# Designing a minibinder for a Bacillales RNA polymerase sigma subunit

Target, RNA polymerase subunit sigma from Bacillales: MAGRPFTRGGFIIGVPKLSEPKQVRLLLSDIHALQARANSGDYTAVDVLVDLGAAIKQANLTRRQREALHYVYVRDMTQSAAAAEMGSRQQRVADYVAGAEQKIADVYYYWAGHKEGYDV

Starting binder: MDLLEKVYKIVKKYKRPILQADFSSEIISILTNIVFTFIGDPEEEEEKAENYLKRIIKVLKKKSKSSPEAKELLKIFEKLEQ

A model of the two together, with the target as the first chain:
Amino acid sequence: MAGRPFTRGGFIIGVPKLSEPKQVRLLLSDIHALQARANSGDYTAVDVLVDLGAAIKQANLTRRQREALHYVYVRDMTQSAAAAEMGSRQQRVADYVAGAEQKIADVYYYWAGHKEGYDV
Amino acid sequence: MDLLEKVYKIVKKYKRPILQADFSSEIISILTNIVFTFIGDPEEEEEKAENYLKRIIKVLKKKSKSSPEAKELLKIFEKLEQ
């Protein structure tokens, strides 16, 4: 893990394939539990959170995509409730969330294909 | 580059020595909050970044008397206040 967070092949076996947006969704849905584990000294959880933070930054989410992730996963709101907070409709929030998850998954896909040529 | 991103990059770069230090739990807590701030309310982002930086510096100042690692990291984070 020291400076090459994506080259830990032994831990990749049995870890969800985050290049798929469904797996990004599952990771985000567990984000509070992941934070609690990291705060308890679970170094694997710290590494996962560090990678997630880097992936979110590199994903270049739009403001609306970022807001949708916040309401749905950080605030644990339904998409309908998030839509009310955003002045939008539920289907548009669903699109923002799906688009954000795809962008984050694309970053993980890029890292998997280019890890030997780049440090992340 | 905004302040939040600068703070995050330094914590990420020095993650290994931070995790090995006796002040690790306080800095790890701030790191996890920074990740949540990347998908938080953009209107609160700058204020939170300033608060995270102040908290990191406070922790490192308290530990710099007994920890060479804290003293070295303190110099790095204090440059962000410039």

All structures and binding effects here are model predictions, and experiments might show otherwise.

1. What does Tyr8→Asn/Asp41→Glu do to the starting binder? It is predicted to weaken binding, so the starting design remains the current lead. In helix 1, Tyr8 packs on the target's Gly53 and hydrogen-bonds to the backbone of Val50 and Ala54, whereas the shorter Asn only reaches Val50. The binder shifts, and loop residue Glu41 gains a backbone hydrogen bond to the target's Arg66. Losing the ring may be the cost, though the mutations are not tested separately.

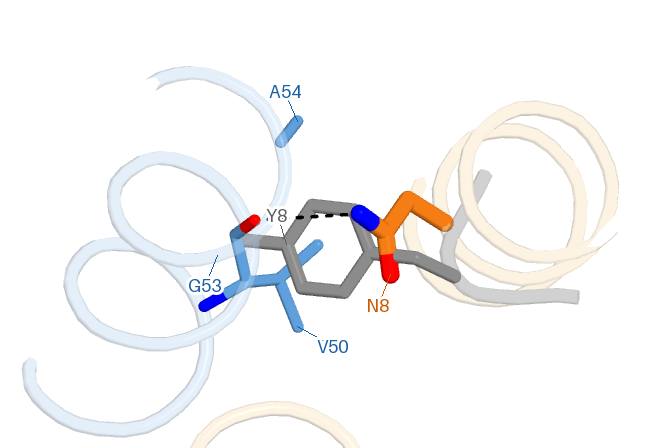
Tyr8→Asn near the target's Val50, Gly53 and Ala54, with the old binder laid onto the new pose, the old side chain gray, the new one orange and target residues blue. Only one of the repeated predictions is pictured each time, with dashes for its possible hydrogen bonds; the description keeps to bonds found in a majority of the models.

2. How does Gly40→Ala fare? It underperforms badly in silico, with no reliable placement on the target. Gly40, in the loop after helix 2, hydrogen-bonds through its backbone to the target's Arg66. The loop may need a shape or a close approach that only glycine allows.

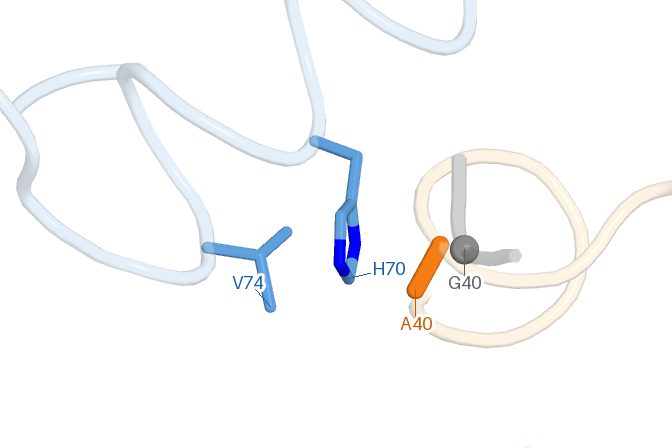
Gly40→Ala beside the target's His70 and Val74.

3. What follows from Tyr8→Arg/Lys9→Asp? The pair is predicted to strengthen binding and gives the new current lead. Arg8 packs on the target's Val50, Ala54 and Trp111 and forms a salt bridge with Asp51, suiting a patch that mixes nonpolar surface with negative charge. Position 9 makes no lasting contact before or after. The pose also moves, pairing the binder's Asp2 with the target's Lys57 and separating the binder's Lys15 from the target's Asp47, so Arg8 cannot take sole credit.

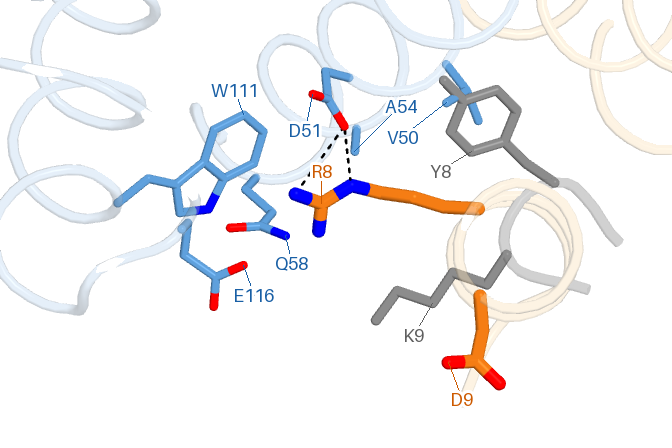
Tyr8→Arg/Lys9→Asp with the target's Val50, Asp51, Ala54 and Trp111, the old binder laid onto the new pose.

4. Does Phe38→Leu change anything? It performs about the same in silico and is not kept. In the current lead's pose, this helix 2 residue contributes a backbone hydrogen bond to the target's Arg66, while Leu only grazes that residue. The ring seems dispensable in this arrangement.

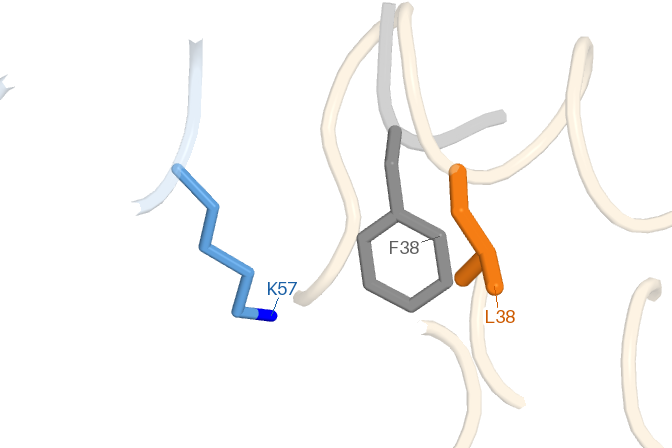
Phe38→Leu near the target's Lys57.

5. What happens with Lys15→Ile? The variant is expected to be a much weaker binder, and its position on the target is uncertain. Lys15, in helix 1, lies against the target's Tyr43. A short, branched side chain may be unable to replace that long, flexible one.

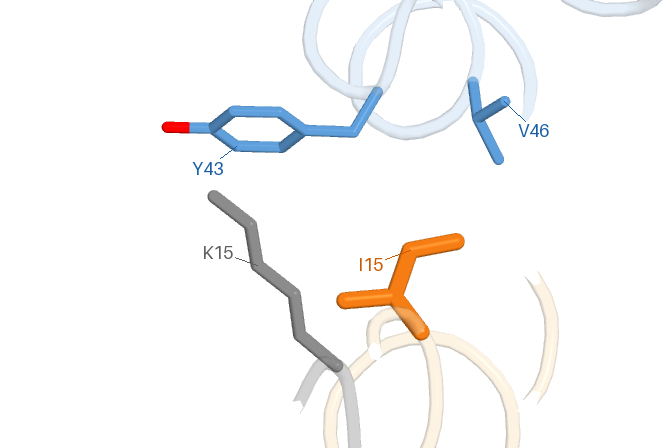
Lys15→Ile beside the target's Tyr43 and Val46.

6. How does Arg8→Lys/Lys15→Glu compare with the current lead? It underperforms in silico. Lys8 keeps the salt bridge to the target's Asp51 and the packing on Val50, but loses Ala54 and Trp111. Glu15 still rests on the target's Tyr43. Arginine's broader end group may offer more than charge, although reversing the charge at position 15 could also contribute.

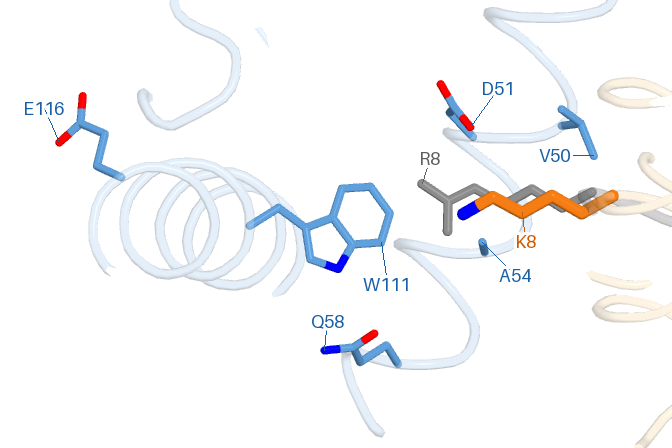
Arg8→Lys with the target's Val50, Asp51, Ala54 and Trp111.

7. What is the effect of Asn33→Pro? It is predicted to weaken binding sharply, leaving no dependable pose. Asn33 only brushes the target's Gln35 and Asn39, so lost contacts explain little. More likely, proline, which lacks a backbone NH, distorts helix 2.

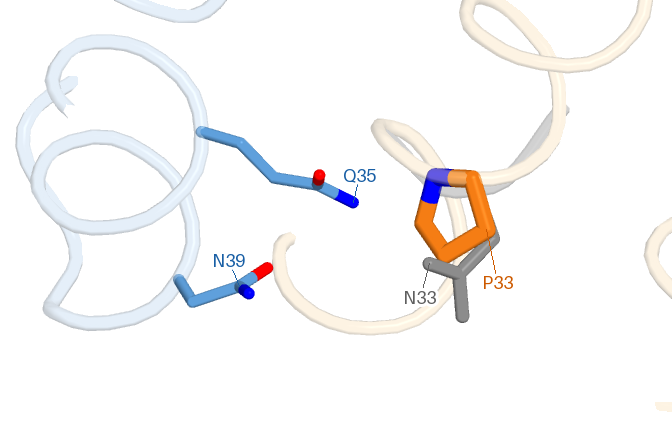
Asn33→Pro near the target's Gln35 and Asn39.

8. Where does Arg8→Phe/Ser29→Gln take the design? It outperforms the current lead in silico and replaces it. Phe8 gives up the salt bridge and lies on the target's Val50, Gly53 and Ala54, whose small nonpolar surfaces suit a flat ring. In helix 2, Gln29 loses the hydrogen bond that serine makes to the target's Asn39. The pose shifts, bringing the binder's Asp9 and Lys15 into salt bridges with the target's Lys57 and Asp47, respectively. Any of these changes may contribute.

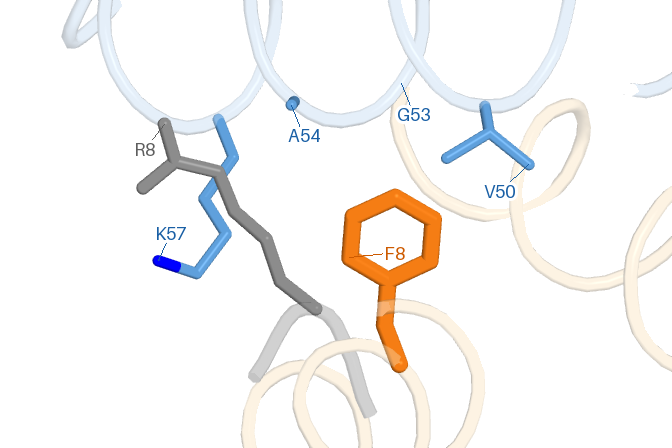
Arg8→Phe with the target's Val50, Gly53, Ala54 and Lys57, the old binder laid onto the new pose.

9. What comes of Phe8→Lys/Phe36→Val? A much weaker binder is expected. Phe36, in helix 2, packs against the target's Ile31, His32, Gln35 and Val74, and the smaller Val holds none of these contacts. Lys8 pairs with the target's Asp51 but leaves Gly53 and Ala54, and the binder moves. The new salt bridge apparently cannot make up for removing both rings.

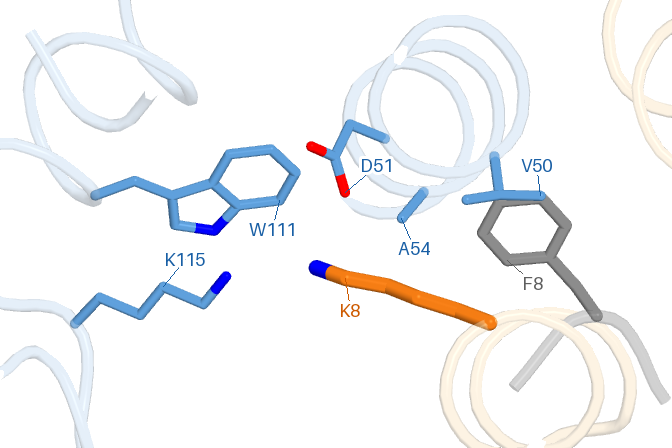
Phe8→Lys with the target's Val50, Asp51 and Ala54, the old binder laid onto the new pose.

10. Does Val11→Ile make a difference? It is predicted to strengthen binding, and the variant becomes the current lead. Neither side chain makes steady contact with the target from this spot in helix 1. Elsewhere, the binder's Phe38 gains packing on the target's Lys57, and the binder's Thr32 loses a hydrogen bond to the target's Asn39. The contacts do not clearly explain the gain; better packing within the binder is one possibility.

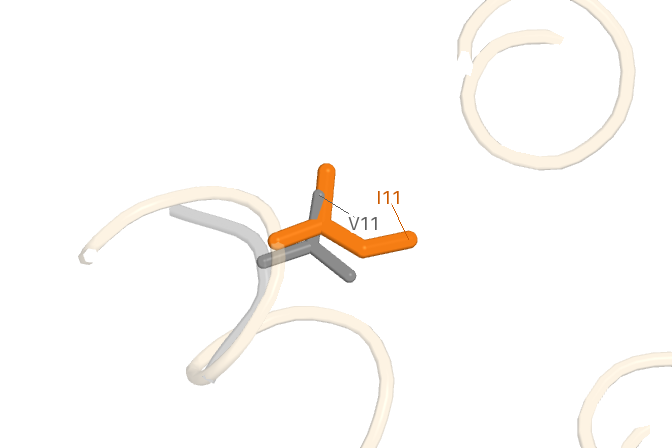
Val11→Ile, with no target residue close enough to be drawn.

11. How does Tyr14→Asn/Val35→Thr turn out? It underperforms by a wide margin in silico. Val35, in helix 2, packs on the target's Leu49 and Gly53. Thr hydrogen-bonds to the Leu49 backbone and touches Leu52 and Gly53, but brings a hydroxyl into a nonpolar patch. Position 14 has no steady target contact either way, so any cost there may lie in the binder's own fold.

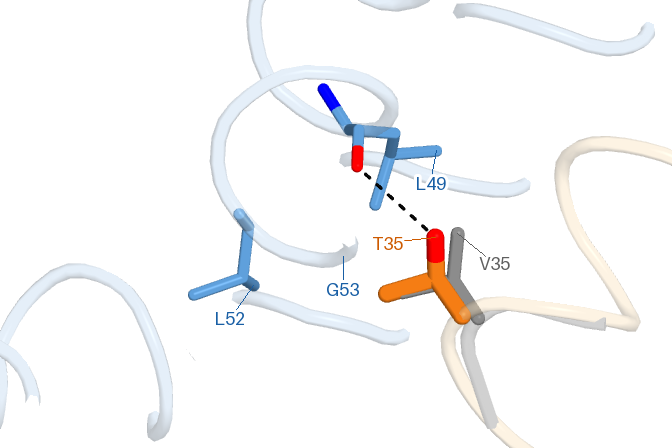
Val35→Thr against the target's Leu49, Leu52 and Gly53.

12. What does Val59→Ile do? Predicted binding is essentially unchanged, and the current lead stays. This helix 3 position makes no lasting target contact with either residue, and the binder seems to accommodate the extra carbon.

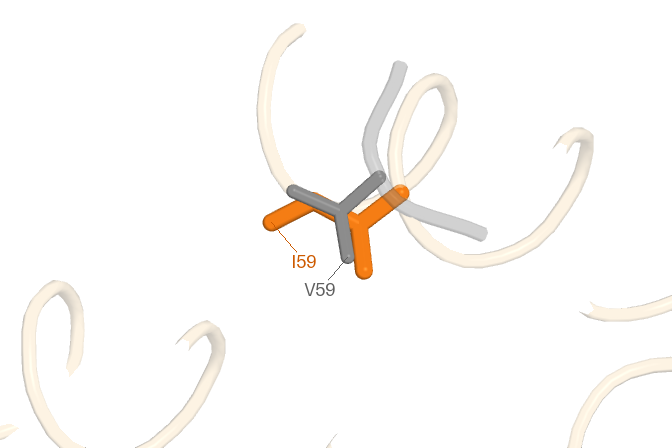
Val59→Ile, with no target residue close enough to be drawn.

13. What about Leu19→Tyr? It is expected to bind about as well as the current lead and is not carried forward. At this helix 1 position, Tyr preserves leucine's backbone hydrogen bond to the target's Tyr43 and its packing on Tyr43 and Val46. It adds packing and a hydrogen bond with the target's Asp47, perhaps to little benefit because water already satisfies these polar groups.

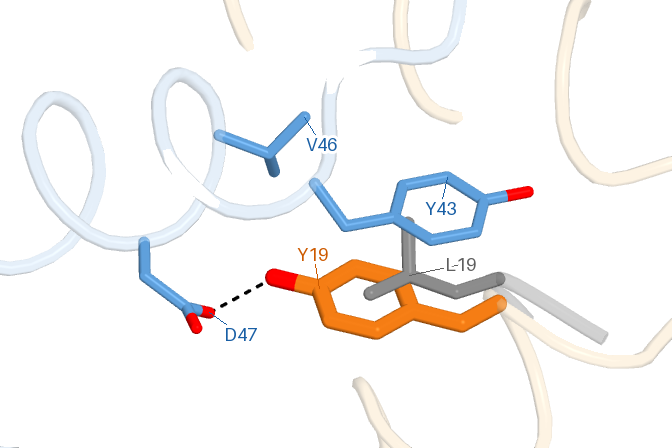
Leu19→Tyr with the target's Tyr43, Val46 and Asp47.

14. How does Phe8→Tyr/Glu45→Arg perform? It is roughly level with the current lead in silico and is not adopted. Tyr8 hydrogen-bonds to the target's backbone at Val50 and Ala54 and packs on Gly53, Ala54 and Lys57. In helix 3, Arg45 replaces a salt bridge to the target's Arg66 with a nearby like charge, and the binder's Thr37, Phe38 and Gly40 lose their backbone bonds to Arg66. The effects may cancel, or both may be small.

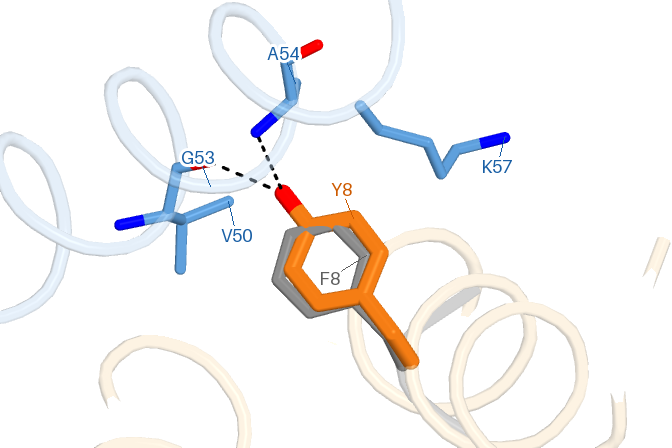
Phe8→Tyr with the target's Val50, Gly53, Ala54 and Lys57.

15. What results from Val35→Thr/Glu45→Asp? The pair is predicted to weaken binding. Asp45 keeps the salt bridge to the target's Arg66, while Thr35 again trades packing on the target's Leu49 for a hydrogen bond to its backbone. Together with trial 11, this suggests that position 35 prefers a nonpolar residue, though threonine is never tested alone.

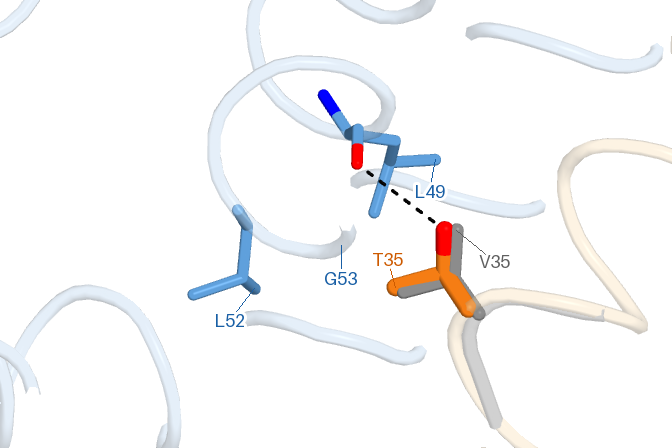
Val35→Thr beside the target's Leu49, Leu52 and Gly53.

16. How does the binder respond to Ile28→Leu/Ile39→Thr? It is expected to be a far weaker binder. Both positions lie in helix 2. Ile28 packs on the target's Ala38 and Val46, which Leu only skims. Ile39 packs among the target's Ile56, Leu69 and Val74 and makes a backbone hydrogen bond to His70, whereas the smaller, polar Thr merely rests on His70. The pose shifts, plausibly because both nonpolar anchors loosen.

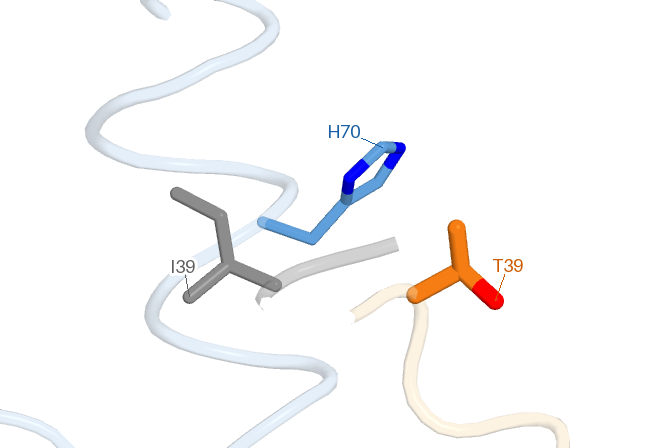
Ile39→Thr near the target's His70, the old binder laid onto the new pose.

17. What does Leu19→Pro/Thr37→Ile bring? It underperforms heavily in silico. Pro19 still touches the target's Tyr43, but loses the backbone hydrogen bond to it and the packing on Val46. In helix 2, Ile37 keeps its backbone bond to the target's Arg66, although the binder's Gly40 loses its own. Proline is the likelier cause, since it may also bend helix 1.

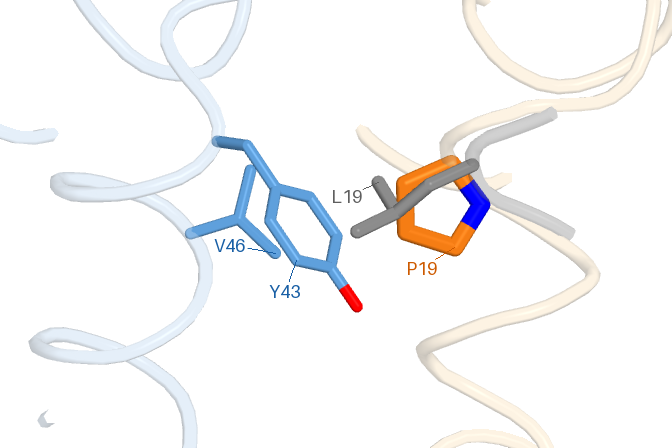
Leu19→Pro with the target's Tyr43 and Val46.

18. What is the outcome of Phe8→Gln/Lys12→Met? It is predicted to weaken binding greatly, and no trustworthy pose emerges. In the current lead, Phe8 and Lys12 both pack on the target's Val50 from helix 1, with the ring also covering Gly53 and Ala54. A polar amide may cover this patch poorly, but the part played by Met12 cannot be separated out.

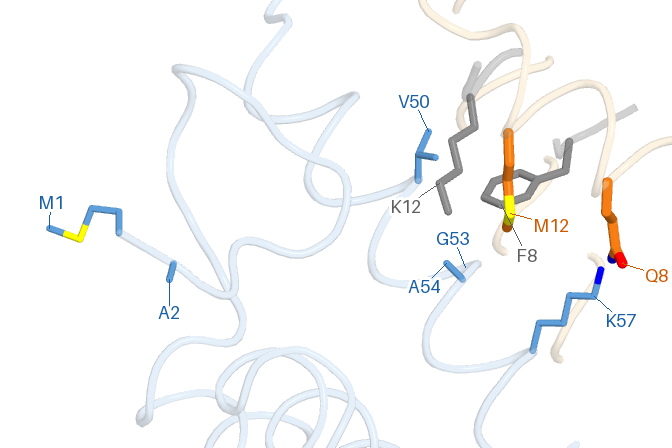
Phe8→Gln/Lys12→Met with the target's Val50, Gly53, Ala54 and Lys57.

The best design overall comes from trial 10. It carries Tyr8→Phe/Lys9→Asp/Val11→Ile/Ser29→Gln, has a confidently modelled interface, and is expected to be a much stronger binder than the starting design.

Final binder: MDLLEKVFDIIKKYKRPILQADFSSEIIQILTNIVFTFIGDPEEEEEKAENYLKRIIKVLKKKSKSSPEAKELLKIFEKLEQ

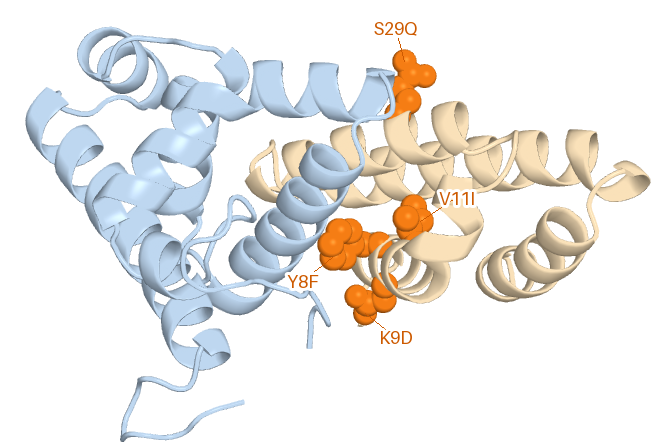
The whole final complex, with the target pale blue, the binder pale orange and the side chains that differ from the start as orange spheres.

What does this target want from a binder? The predictions favor nonpolar coverage of its helical surface around Leu49, Val50, Gly53 and Ala54, with valine at binder position 35 and an aromatic ring at position 8, where arginine also serves in a shifted pose. They favor Phe36 against the target's Ile31, His32 and Val74, Ile39 against its Ile56 and Leu69, and Ile28 against its Ala38 and Val46. These preferences are inferred from paired mutations. Single mutations support Gly40 in the loop, Lys15 over isoleucine, Ile11 over valine, and either leucine or tyrosine at position 19, beside the target's Tyr43.

Around this core, the binder's Thr32 and Asn33 hydrogen-bond to the target's Gln35, and its Lys15, Glu43 and Glu45 pair with the target's Asp47, Arg63 and Arg66, respectively, although the Glu45 pairing may be dispensable. The predictions argue against proline in the contacting helices, against enlarging Gly40, and against smaller or polar replacements at positions 35, 36 and 39. An added hydrogen bond or salt bridge does not by itself promise stronger predicted binding.